# Substitutions in a minibinder against a Eubacteriales WYL domain-containing protein

The target was a WYL domain-containing protein from Eubacteriales.

Target sequence: MQSQGNIRVVEMLRYLYQHTDENHTATVTDITAYLKERGIQAVRQTVYADLNALITAGFDIVIVKSTQNQYFMGNRLFEYPELKMLADAVASSKIISAKKSEALVQKLGCLTSIHQAEQLKGLASLSSRVKPGNEKVYYIIDSIHSAIF

Starting minibinder sequence: QSAASSKEQLRLAILQIQFALGMSFYFEQAKAQGRPIDKEEIEELIQLLEAFIEALKQLEESSKNERMRERFRRLIQILRGFIEFLRRLLEAQ

The two are predicted to dock like this:
């Protein structure tokens, strides 16, 4: 029971983190269906209790009040504009191969929702037409390492 | 070791859990795309999460505020579940 409850909460966090943002919300119905797809049975009352427990623990899960409440992951480690700036710099670099740039942008996209990650990938592709100087690469790499650690 | 220090450490732990969530999707996407998963990266993430658990245990033990102790306990439970998830991902290789 405790092991199953711990896995349930982790999967709920993964769902909210990956599939929700300010413009893409989830209901308890959506979360319950996701858990069922992952082989986890949970009644709606349990999912409500888990959401409240996560909010109490300090996760920034935003409630959009409605006839059926909607939830999304609010605050993240990196804000979208920060991720965009980093992705643009990687995509514009002359010293990073196209293959390596794509891999790095994909990693950056994992730090936000899939919706913002897709937007980020499109913007980075447009930015590849601008070629900044080499010193920007070192600044950006240092910024990534500082933000992660 | 003040209450302000404990509150800041709680906030940092939440943000680091969010980073771990992002990395778990990176690993899962690599697997879905048939790319090799770097087992050493997963093991390093597990070690990081174990260090967070240890820090949170010490904060829980030193906290006089029962509400803060309960928050630390819940985060510890979440981190243990996440480590279990990552270990299962390693075994699936």
């Amino acid at each position: 029971m405790q092991s199953q409850g711990n896995i349930r909460v982790v999967e709920m966090l993964r769902y909210l983190y990956q599939h929700t943002d300010e413009n893409h919300t989830a209901t308890v119905t959506d979360i319950t269906a996701y858990l069922k797809e992952r082989g986890i049975q949970a009644v709606r009352q349990t999912v409500y209790a888990d959401l409240n427990a996560l909010i109490t623990a300090g996760f920034d899960i935003v409630i959009v009040k409605s006839t059926q409440n909607q939830y999304f992951m609010g605050n993240r480690l990196f804000e979208y504009p920060e991720l965009k700036m980093l992705a643009d710099a990687v995509a514009s670099s002359k010293i990073i191969s196209a293959k390596k740039s794509e891999a790095l942008v994909q990693k950056l996209g994992c730090l936000t929702s899939i919706h913002q990650a897709e937007q980020l990938k499109g913007l980075a592709s447009l930015s590849s037409r601008v070629k900044p100087g080499n010193e920007k690469v070192y600044y950006i790499i240092d910024s990534i390492h500082s933000a992660i650690f | 070791q003040s209450a302000a220090s404990s509150k800041e450490q709680l906030r940092l732990a939440i943000l680091q859990i969010q980073f771990a969530l992002g990395m778990s999707f990176y690993f899962e996407q690599a697997k879905a795309q048939g790319r090799p998963i770097d087992k050493e990266e997963i093991e390093e993430l597990i070690q990081l999460l174990e260090a967070f658990i240890e820090a949170l245990k010490q904060l829980e033990e030193s906290s006089k505020n029962e509400r803060m102790r309960e928050r630390f306990r819940r985060l510890i439970q979440i981190l243990r579940g996440f480590i279990e998830f990552l270990r299962r991902l390693l075994e699936a290789q």

Every structure and effect on binding described here came from a computer model's assessment of the interface, and none was measured.

## Binder contacts around target Ile7 and Arg14

Step 1 introduced p.Leu21Met and p.Glu84Phe into the binder. Leu21, in helix 1, had packed against target Leu13, Arg14 and Tyr17, and Glu84, in helix 3, against target Ile7. The variant was predicted to behave much like the starting design, which remained the running best. Met21 kept target Leu13 and Tyr17 but lost Arg14, and Phe84 found no stable partner, so the added hydrophobic surface apparently went unused.

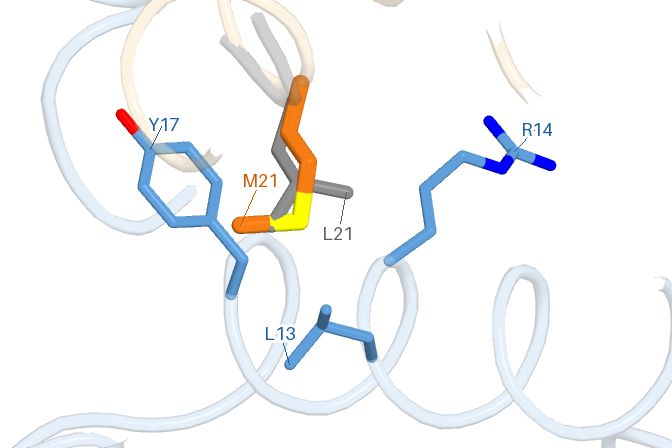
The p.Leu21Met site beside target Leu13, Arg14 and Tyr17, with the old side chain gray, the new one orange and target residues blue. Each close-up shows one of several predicted models, with close polar atoms joined by dashes; the text follows the consensus of the predictions, so the two can differ.

Step 2 tested p.Glu84Trp alone, again replacing the glutamate beside target Ile7. With this substitution, the binder was expected to bind more loosely. The variant could not be placed reliably on the target. Since phenylalanine had been tolerated in step 1, the larger indole may have been too bulky.

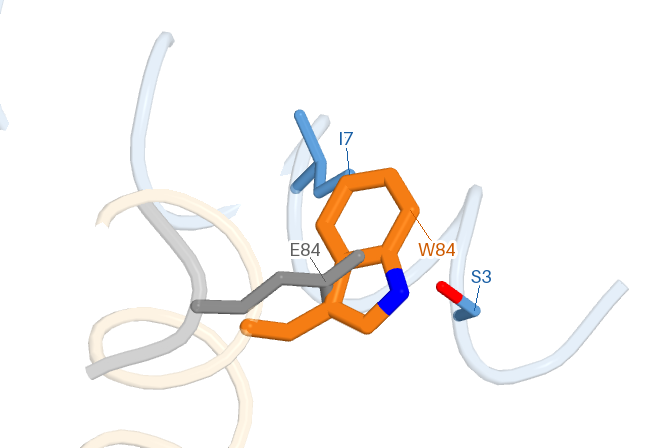
The p.Glu84Trp variant laid onto the earlier pose, near target Ser3 and Ile7.

Step 3 combined p.Glu28Phe with p.Glu84Arg. In helix 1, Glu28 had formed salt bridges with target Arg14 and Arg38, while Glu84 touched target Ile7. In the prediction, the pair seemed to hurt binding, and no dependable binding geometry emerged. Removing two negative charges and adding a positive one plausibly suited this arginine-bearing surface poorly.

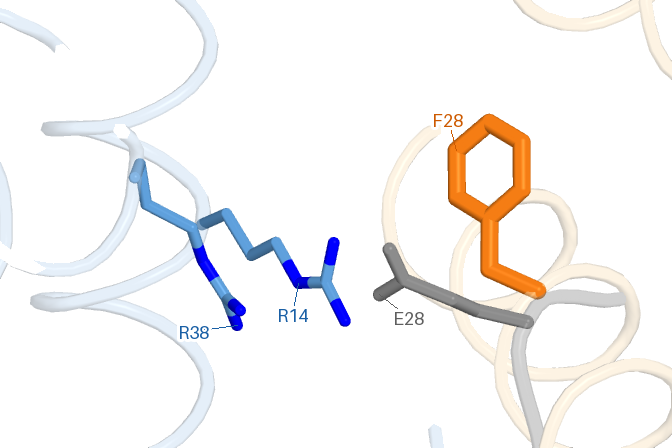
The p.Glu28Phe site with target Arg14 and Arg38.

Step 4 made p.Phe25Glu and p.Arg74Phe. Binder Phe25 had rested on target Arg14, Tyr17 and Gln18, and binder Arg74 on target Ala53 and Ala57. The modelled variant engaged the target about as strongly as the running best and was not kept. Glu25 hydrogen-bonded to target Gln18 and touched Cys110, while Phe74 added target Met1 and Leu54. These gains may have offset the loss of the ring at position 25 and of the salt bridge from binder Glu28 to target Arg14.

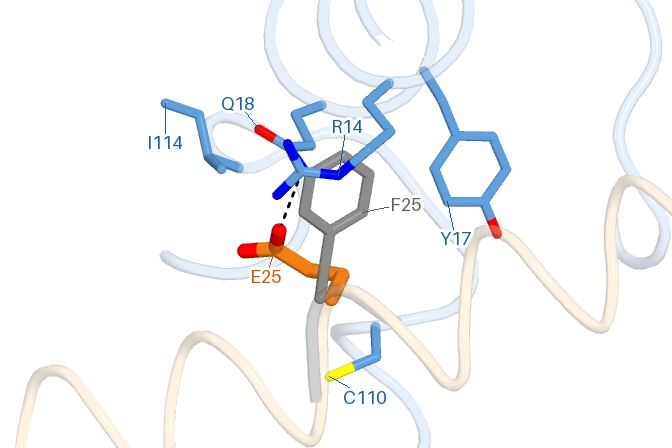
The p.Phe25Glu site among target Arg14, Tyr17, Gln18, Cys110 and Ile114.

## Helix 3 opposite the target's first helix

Step 5 paired p.Gly81Leu with p.Arg88Asp. Binder Gly81 had only grazed target Asn6 and Val10, and binder Arg88 had grazed target Ile7. Predicted affinity fell below that of the running best, and the variant's position on the target was uncertain. Leucine may have overfilled the gap between the helices, although the charge reversal could also have been responsible.

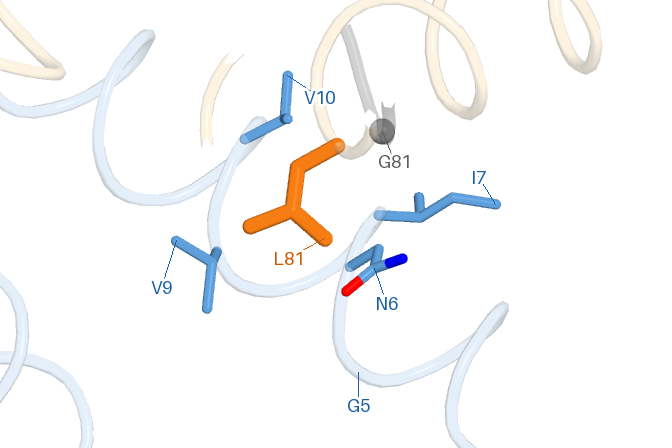
The p.Gly81Leu variant laid onto the earlier pose, facing target Gly5, Asn6, Ile7, Val9 and Val10.

Step 6 made p.Gly81Val at the same position, together with p.Phe85Tyr, where the binder's ring lay on target Arg14. The running best was predicted to be outperformed, and both substitutions were carried forward. Val81 packed against target Gln2, Asn6 and Val10, and Tyr85 stayed on Arg14. Binder Gln77 and Ile78 also gained contacts with target Asn6 and Val10, respectively. A compact branched side chain probably filled the space left by glycine, though the tyrosine may have shared the credit.

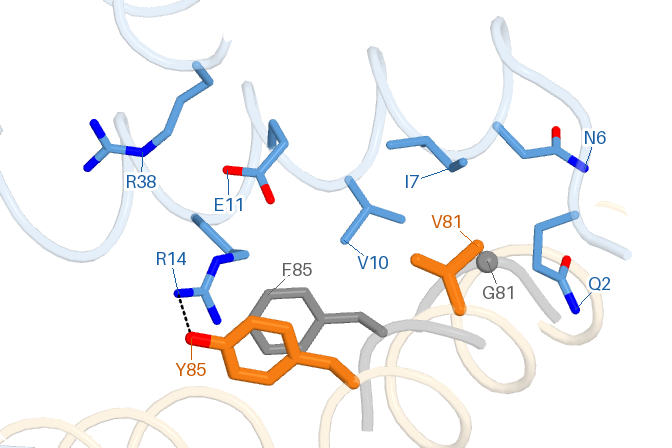
The p.Gly81Val and p.Phe85Tyr sites with target Gln2, Asn6, Ile7, Val10, Glu11, Arg14 and Arg38.

## The middle of helix 1

Step 7 introduced p.Phe25Leu and p.Tyr26Gln. Binder Phe25 had covered target Arg14, Tyr17 and Gln18, and Tyr26 had covered target Gln106, Lys107 and Cys110. The variant behaved as a severely compromised binder in the model, with no trustworthy placement. Aromatic rings offer broad surfaces to long arginine and lysine side chains, and losing two probably cost too much packing. Because Phe25 had been replaceable in step 4, Tyr26 may have mattered more.

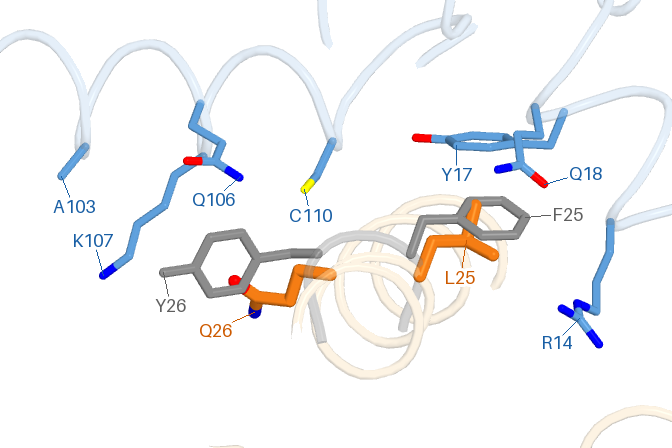
The p.Phe25Leu and p.Tyr26Gln sites with target Arg14, Tyr17, Gln18, Ala103, Gln106, Lys107 and Cys110.

Step 8 tested p.Gln16Lys, at a binder position with no lasting target contact. With lysine there, the binder was predicted to bind more tightly, and it became the running best. Lys16 did not engage the target either. A hydrogen bond appeared between binder Arg74 and target Asn6, far from the substitution, but the contacts did not explain the gain.

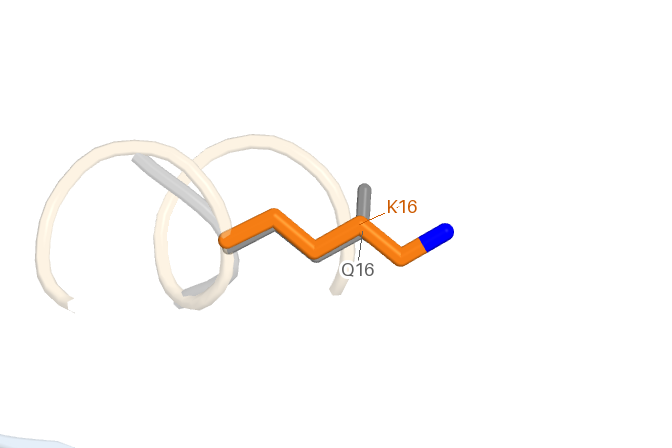
The p.Gln16Lys site, with no target residue close enough to be drawn.

## Contacts with target Asn6, Ala57 and Phe59

Step 9 combined p.Gln77His and p.Val81Ala. Both original binder residues had touched target Asn6, and Val81 also reached target Gln2 and Val10. The substitutions appeared to hurt predicted binding greatly. His77 made no consistent contact and Ala81 kept only target Asn6, while binder Ile78 and Phe82 lost target Val10. The packing around that valine had seemingly loosened, consistent with alanine being too small.

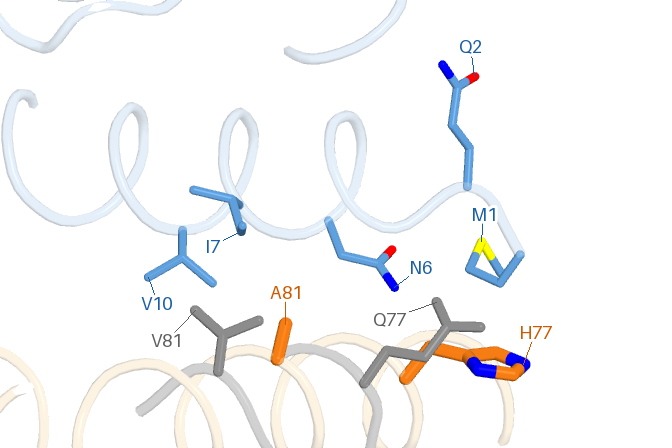
The p.Gln77His and p.Val81Ala sites with target Met1, Gln2, Asn6, Ile7 and Val10.

Step 10 made p.Gln29Lys and p.Arg71Trp. Binder Gln29 had brushed target Cys110, while binder Arg71 had hydrogen-bonded to the backbone of target Thr56 and packed on Ala57. The variant was computed to engage the target far less strongly than the running best. Lys29 lay near target Lys121, and Trp71 touched target Thr56 and Ala57 without the hydrogen bond. Binder Ile78 also lost target Phe59. Charge repulsion and a shifted helix 3 were both plausible causes.

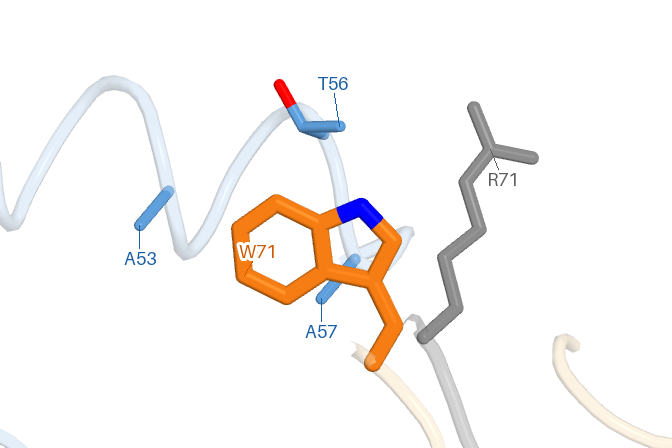
The p.Arg71Trp site beside target Ala53, Thr56 and Ala57.

Step 11 shortened two binder side chains with p.Ile17Val and p.Glu28Asp. Ile17 had packed on target Phe59, and Glu28 had paired with target Arg14. Modelled affinity stood below that of the running best. Both contacts survived, but binder Gln77 lost target Asn6, and binder Tyr85 lost the hydrogen bond and packing it had by then formed with target Glu11. The shorter side chains may have held their partners at the cost of fit elsewhere.

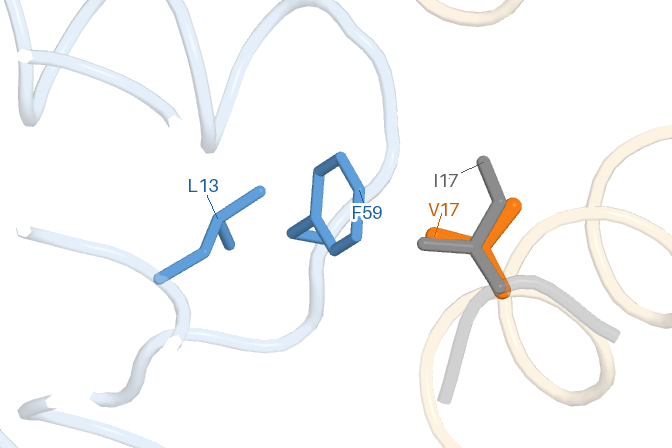
The p.Ile17Val site beside target Leu13 and Phe59.

## Helix 1 and the target's loops

Step 12 revisited p.Leu21Met, this time with p.Leu48Phe in helix 2. Binder Leu21 lay against target Leu13, Arg14 and Tyr17, whereas Leu48 had no regular partner on the target. The model ranked the variant above the running best, and both substitutions were retained. Met21 kept all three contacts, and Phe48 showed no stable one at this stage, leaving the gain unexplained. Phe48 did touch target Phe149 in the model of a later design, which suggested a possible contribution.

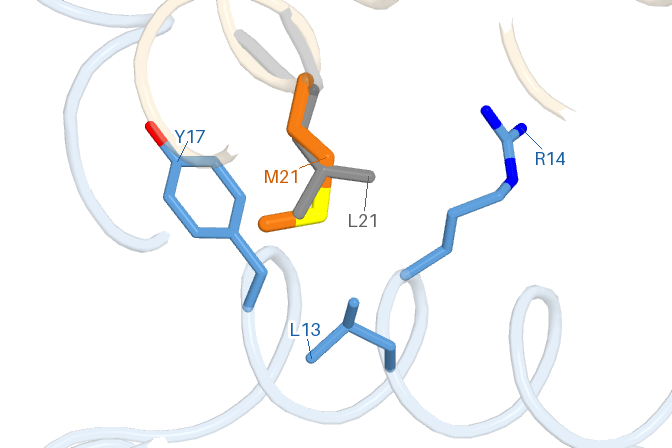
The p.Leu21Met site against target Leu13, Arg14 and Tyr17.

Step 13 made p.Ile14Ala and p.Phe19Tyr. Binder Ile14 had faced target Gly58 and Phe59, and binder Phe19 had touched target Leu77. The variant behaved as an improved binder in the prediction and became the running best. Ala14 kept both contacts, and Tyr19 reached target Leu77, Leu111 and Ile148. Binder Leu10 gained target Ala57, and binder Gln18 gained target Phe59 and Met73, although two hydrogen bonds to the target backbone disappeared. The smaller residue may have let helix 1 settle closer, but the two substitutions were not tested separately.

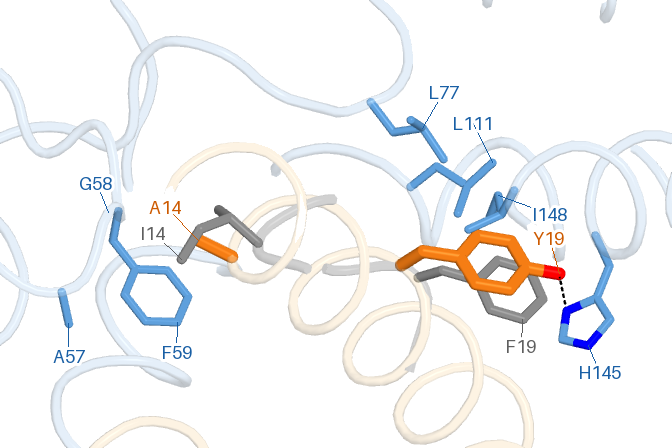
The p.Ile14Ala and p.Phe19Tyr sites with target Ala57, Gly58, Phe59, Leu77, Leu111, His145 and Ile148.

## Helices 1 and 3 across the binding face

Step 14 introduced p.Gln33Lys and p.Val81Glu. Binder Gln33 had made marginal contact with target Gln106, and binder Val81 had packed on target Asn6 and Val10. With both in place, the binder was expected to bind much more loosely, and the model could not settle on a complex. Pressing a carboxylate against target Val10 was probably costly, though Lys33 may also have contributed.

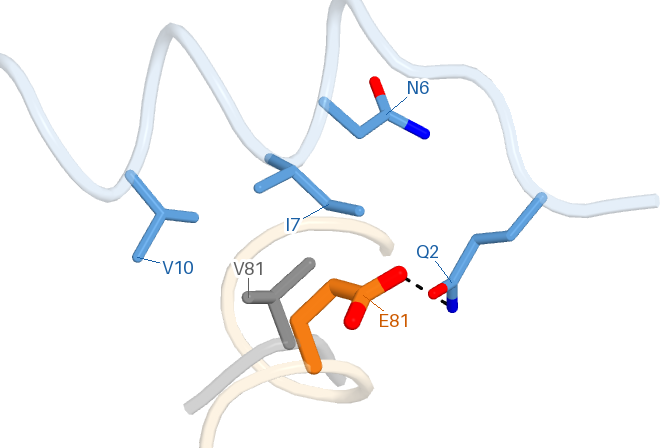
The p.Val81Glu site facing target Gln2, Asn6, Ile7 and Val10.

Step 15 combined p.Ala14Gly and p.Leu15Val. Binder Ala14 had touched target Gly58 and Phe59, and Leu15 had touched target Arg76 and Leu77. The pair seemed to do considerable harm to predicted binding. Gly14 lost its contacts, Val15 kept only target Leu77, and the contact between binder Leu10 and target Ala57 vanished. The two hydrogen bonds lost in step 13 returned, apparently without making up for the packing. Glycine and valine also favor helices less than the residues they replaced.

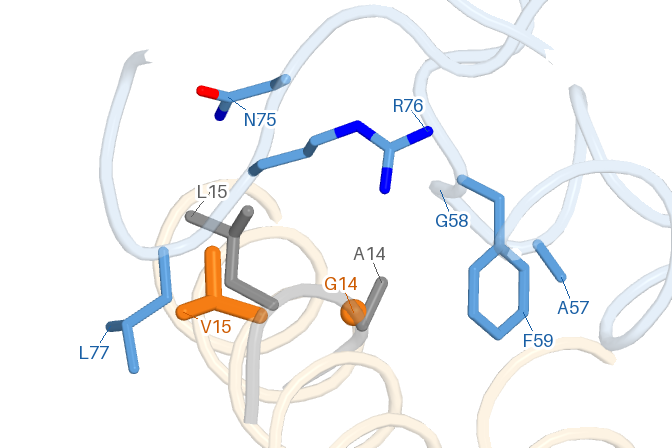
The p.Ala14Gly and p.Leu15Val sites with target Ala57, Gly58, Phe59, Asn75, Arg76 and Leu77.

Step 16 made p.Arg80Glu and p.Tyr85Arg. Binder Arg80 had no persistent target contact, while Tyr85 hydrogen-bonded to target Glu11 and packed on Glu11 and Arg14. The variant was predicted to engage the target about as strongly as the running best, which stayed in place. Glu80 only skimmed target Gln2. Arg85 formed a salt bridge with target Glu11 but approached the positive Arg14, so attraction and repulsion may have cancelled.

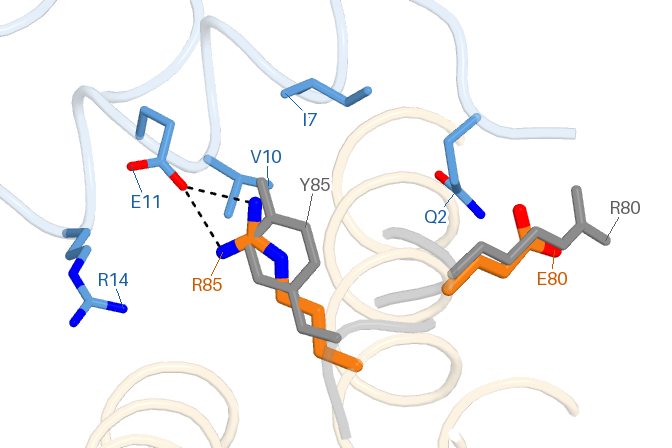
The p.Arg80Glu and p.Tyr85Arg sites with target Gln2, Ile7, Val10, Glu11 and Arg14.

Step 17 paired p.Gln18Ile with p.Glu28Asp. Binder Gln18 had packed on target Tyr17, Phe59 and Met73, and Glu28 had bridged to target Arg14. Computed affinity dropped below that of the running best. Both new residues kept those partners, but binder Met23, Arg35 and Leu75 lost target Lys107, Gln106 and Ala57, respectively. As in step 11, the shorter acid may have pulled the interface out of alignment, although it was never tested alone.

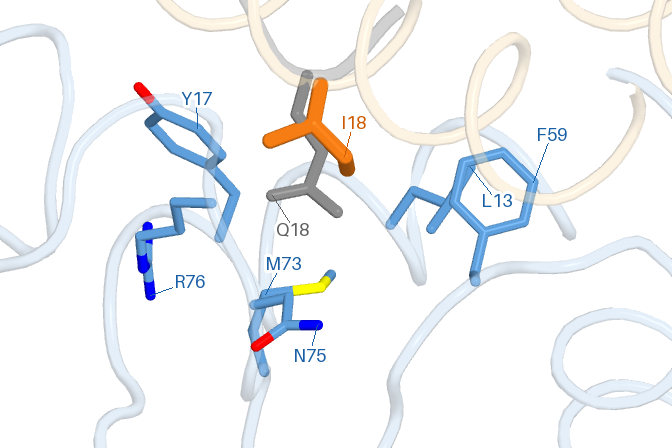
The p.Gln18Ile site among target Leu13, Tyr17, Phe59, Met73, Asn75 and Arg76.

Step 18 tested p.Leu10Ala, where the binder's leucine packed on target Ala57. The running best was predicted to remain the better binder. Ala10 scarcely reached target Ala57 and Gly58. Binder Arg11 gained a salt bridge with target Asp60, and binder Arg71 a hydrogen bond to the backbone of target Thr56, but these exposed polar contacts seemingly did not replace the hydrophobic one.

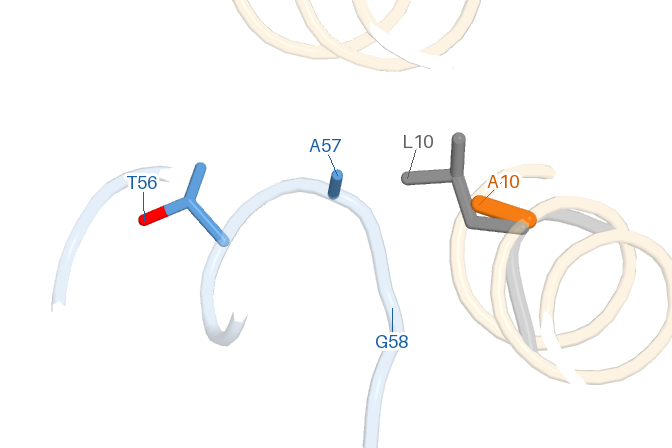
The p.Leu10Ala site beside target Thr56, Ala57 and Gly58.

## The interface as a whole

The best design overall came from step 13 and carried p.Ile14Ala, p.Gln16Lys, p.Phe19Tyr, p.Leu21Met, p.Leu48Phe, p.Gly81Val and p.Phe85Tyr. It was predicted to bind far better than the starting design, through a confidently modelled interface.

Final minibinder sequence: QSAASSKEQLRLAALKIQYAMGMSFYFEQAKAQGRPIDKEEIEELIQFLEAFIEALKQLEESSKNERMRERFRRLIQILRVFIEYLRRLLEAQ

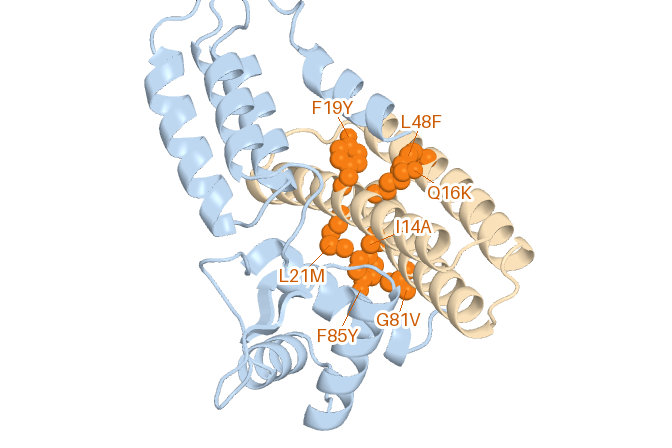
The final complex, with the target pale blue, the binder pale orange and the side chains that differ from the start as orange spheres.

The predictions favored close, largely hydrophobic packing by helices 1 and 3, although most substitutions came in pairs and individual preferences remained inferences. Binder Leu10, Ala14, Ile17, Gln18, Leu75 and Ile78 covered the target patch from Ala57 to Phe59, with a long nonpolar side chain preferred at position 10 and a small one at 14. Binder Leu15 and Tyr19 covered target Leu77. Opposite target Asn6 and Val10, valine suited binder position 81 better than glycine, alanine, leucine or glutamate in the combinations tried.

Around target Arg14, the models favored methionine or leucine at binder position 21, glutamate at 28 and a residue at 85 able to bond to target Glu11. Binder Phe25 and Tyr26 supplied broad aromatic surfaces, the latter against target Lys107 and Cys110. The predictions argued against removing both rings, shrinking positions 14 and 15 together, placing tryptophan at 84, bringing lysine near target Lys121, and trading snug packing for polar bonds at the rim.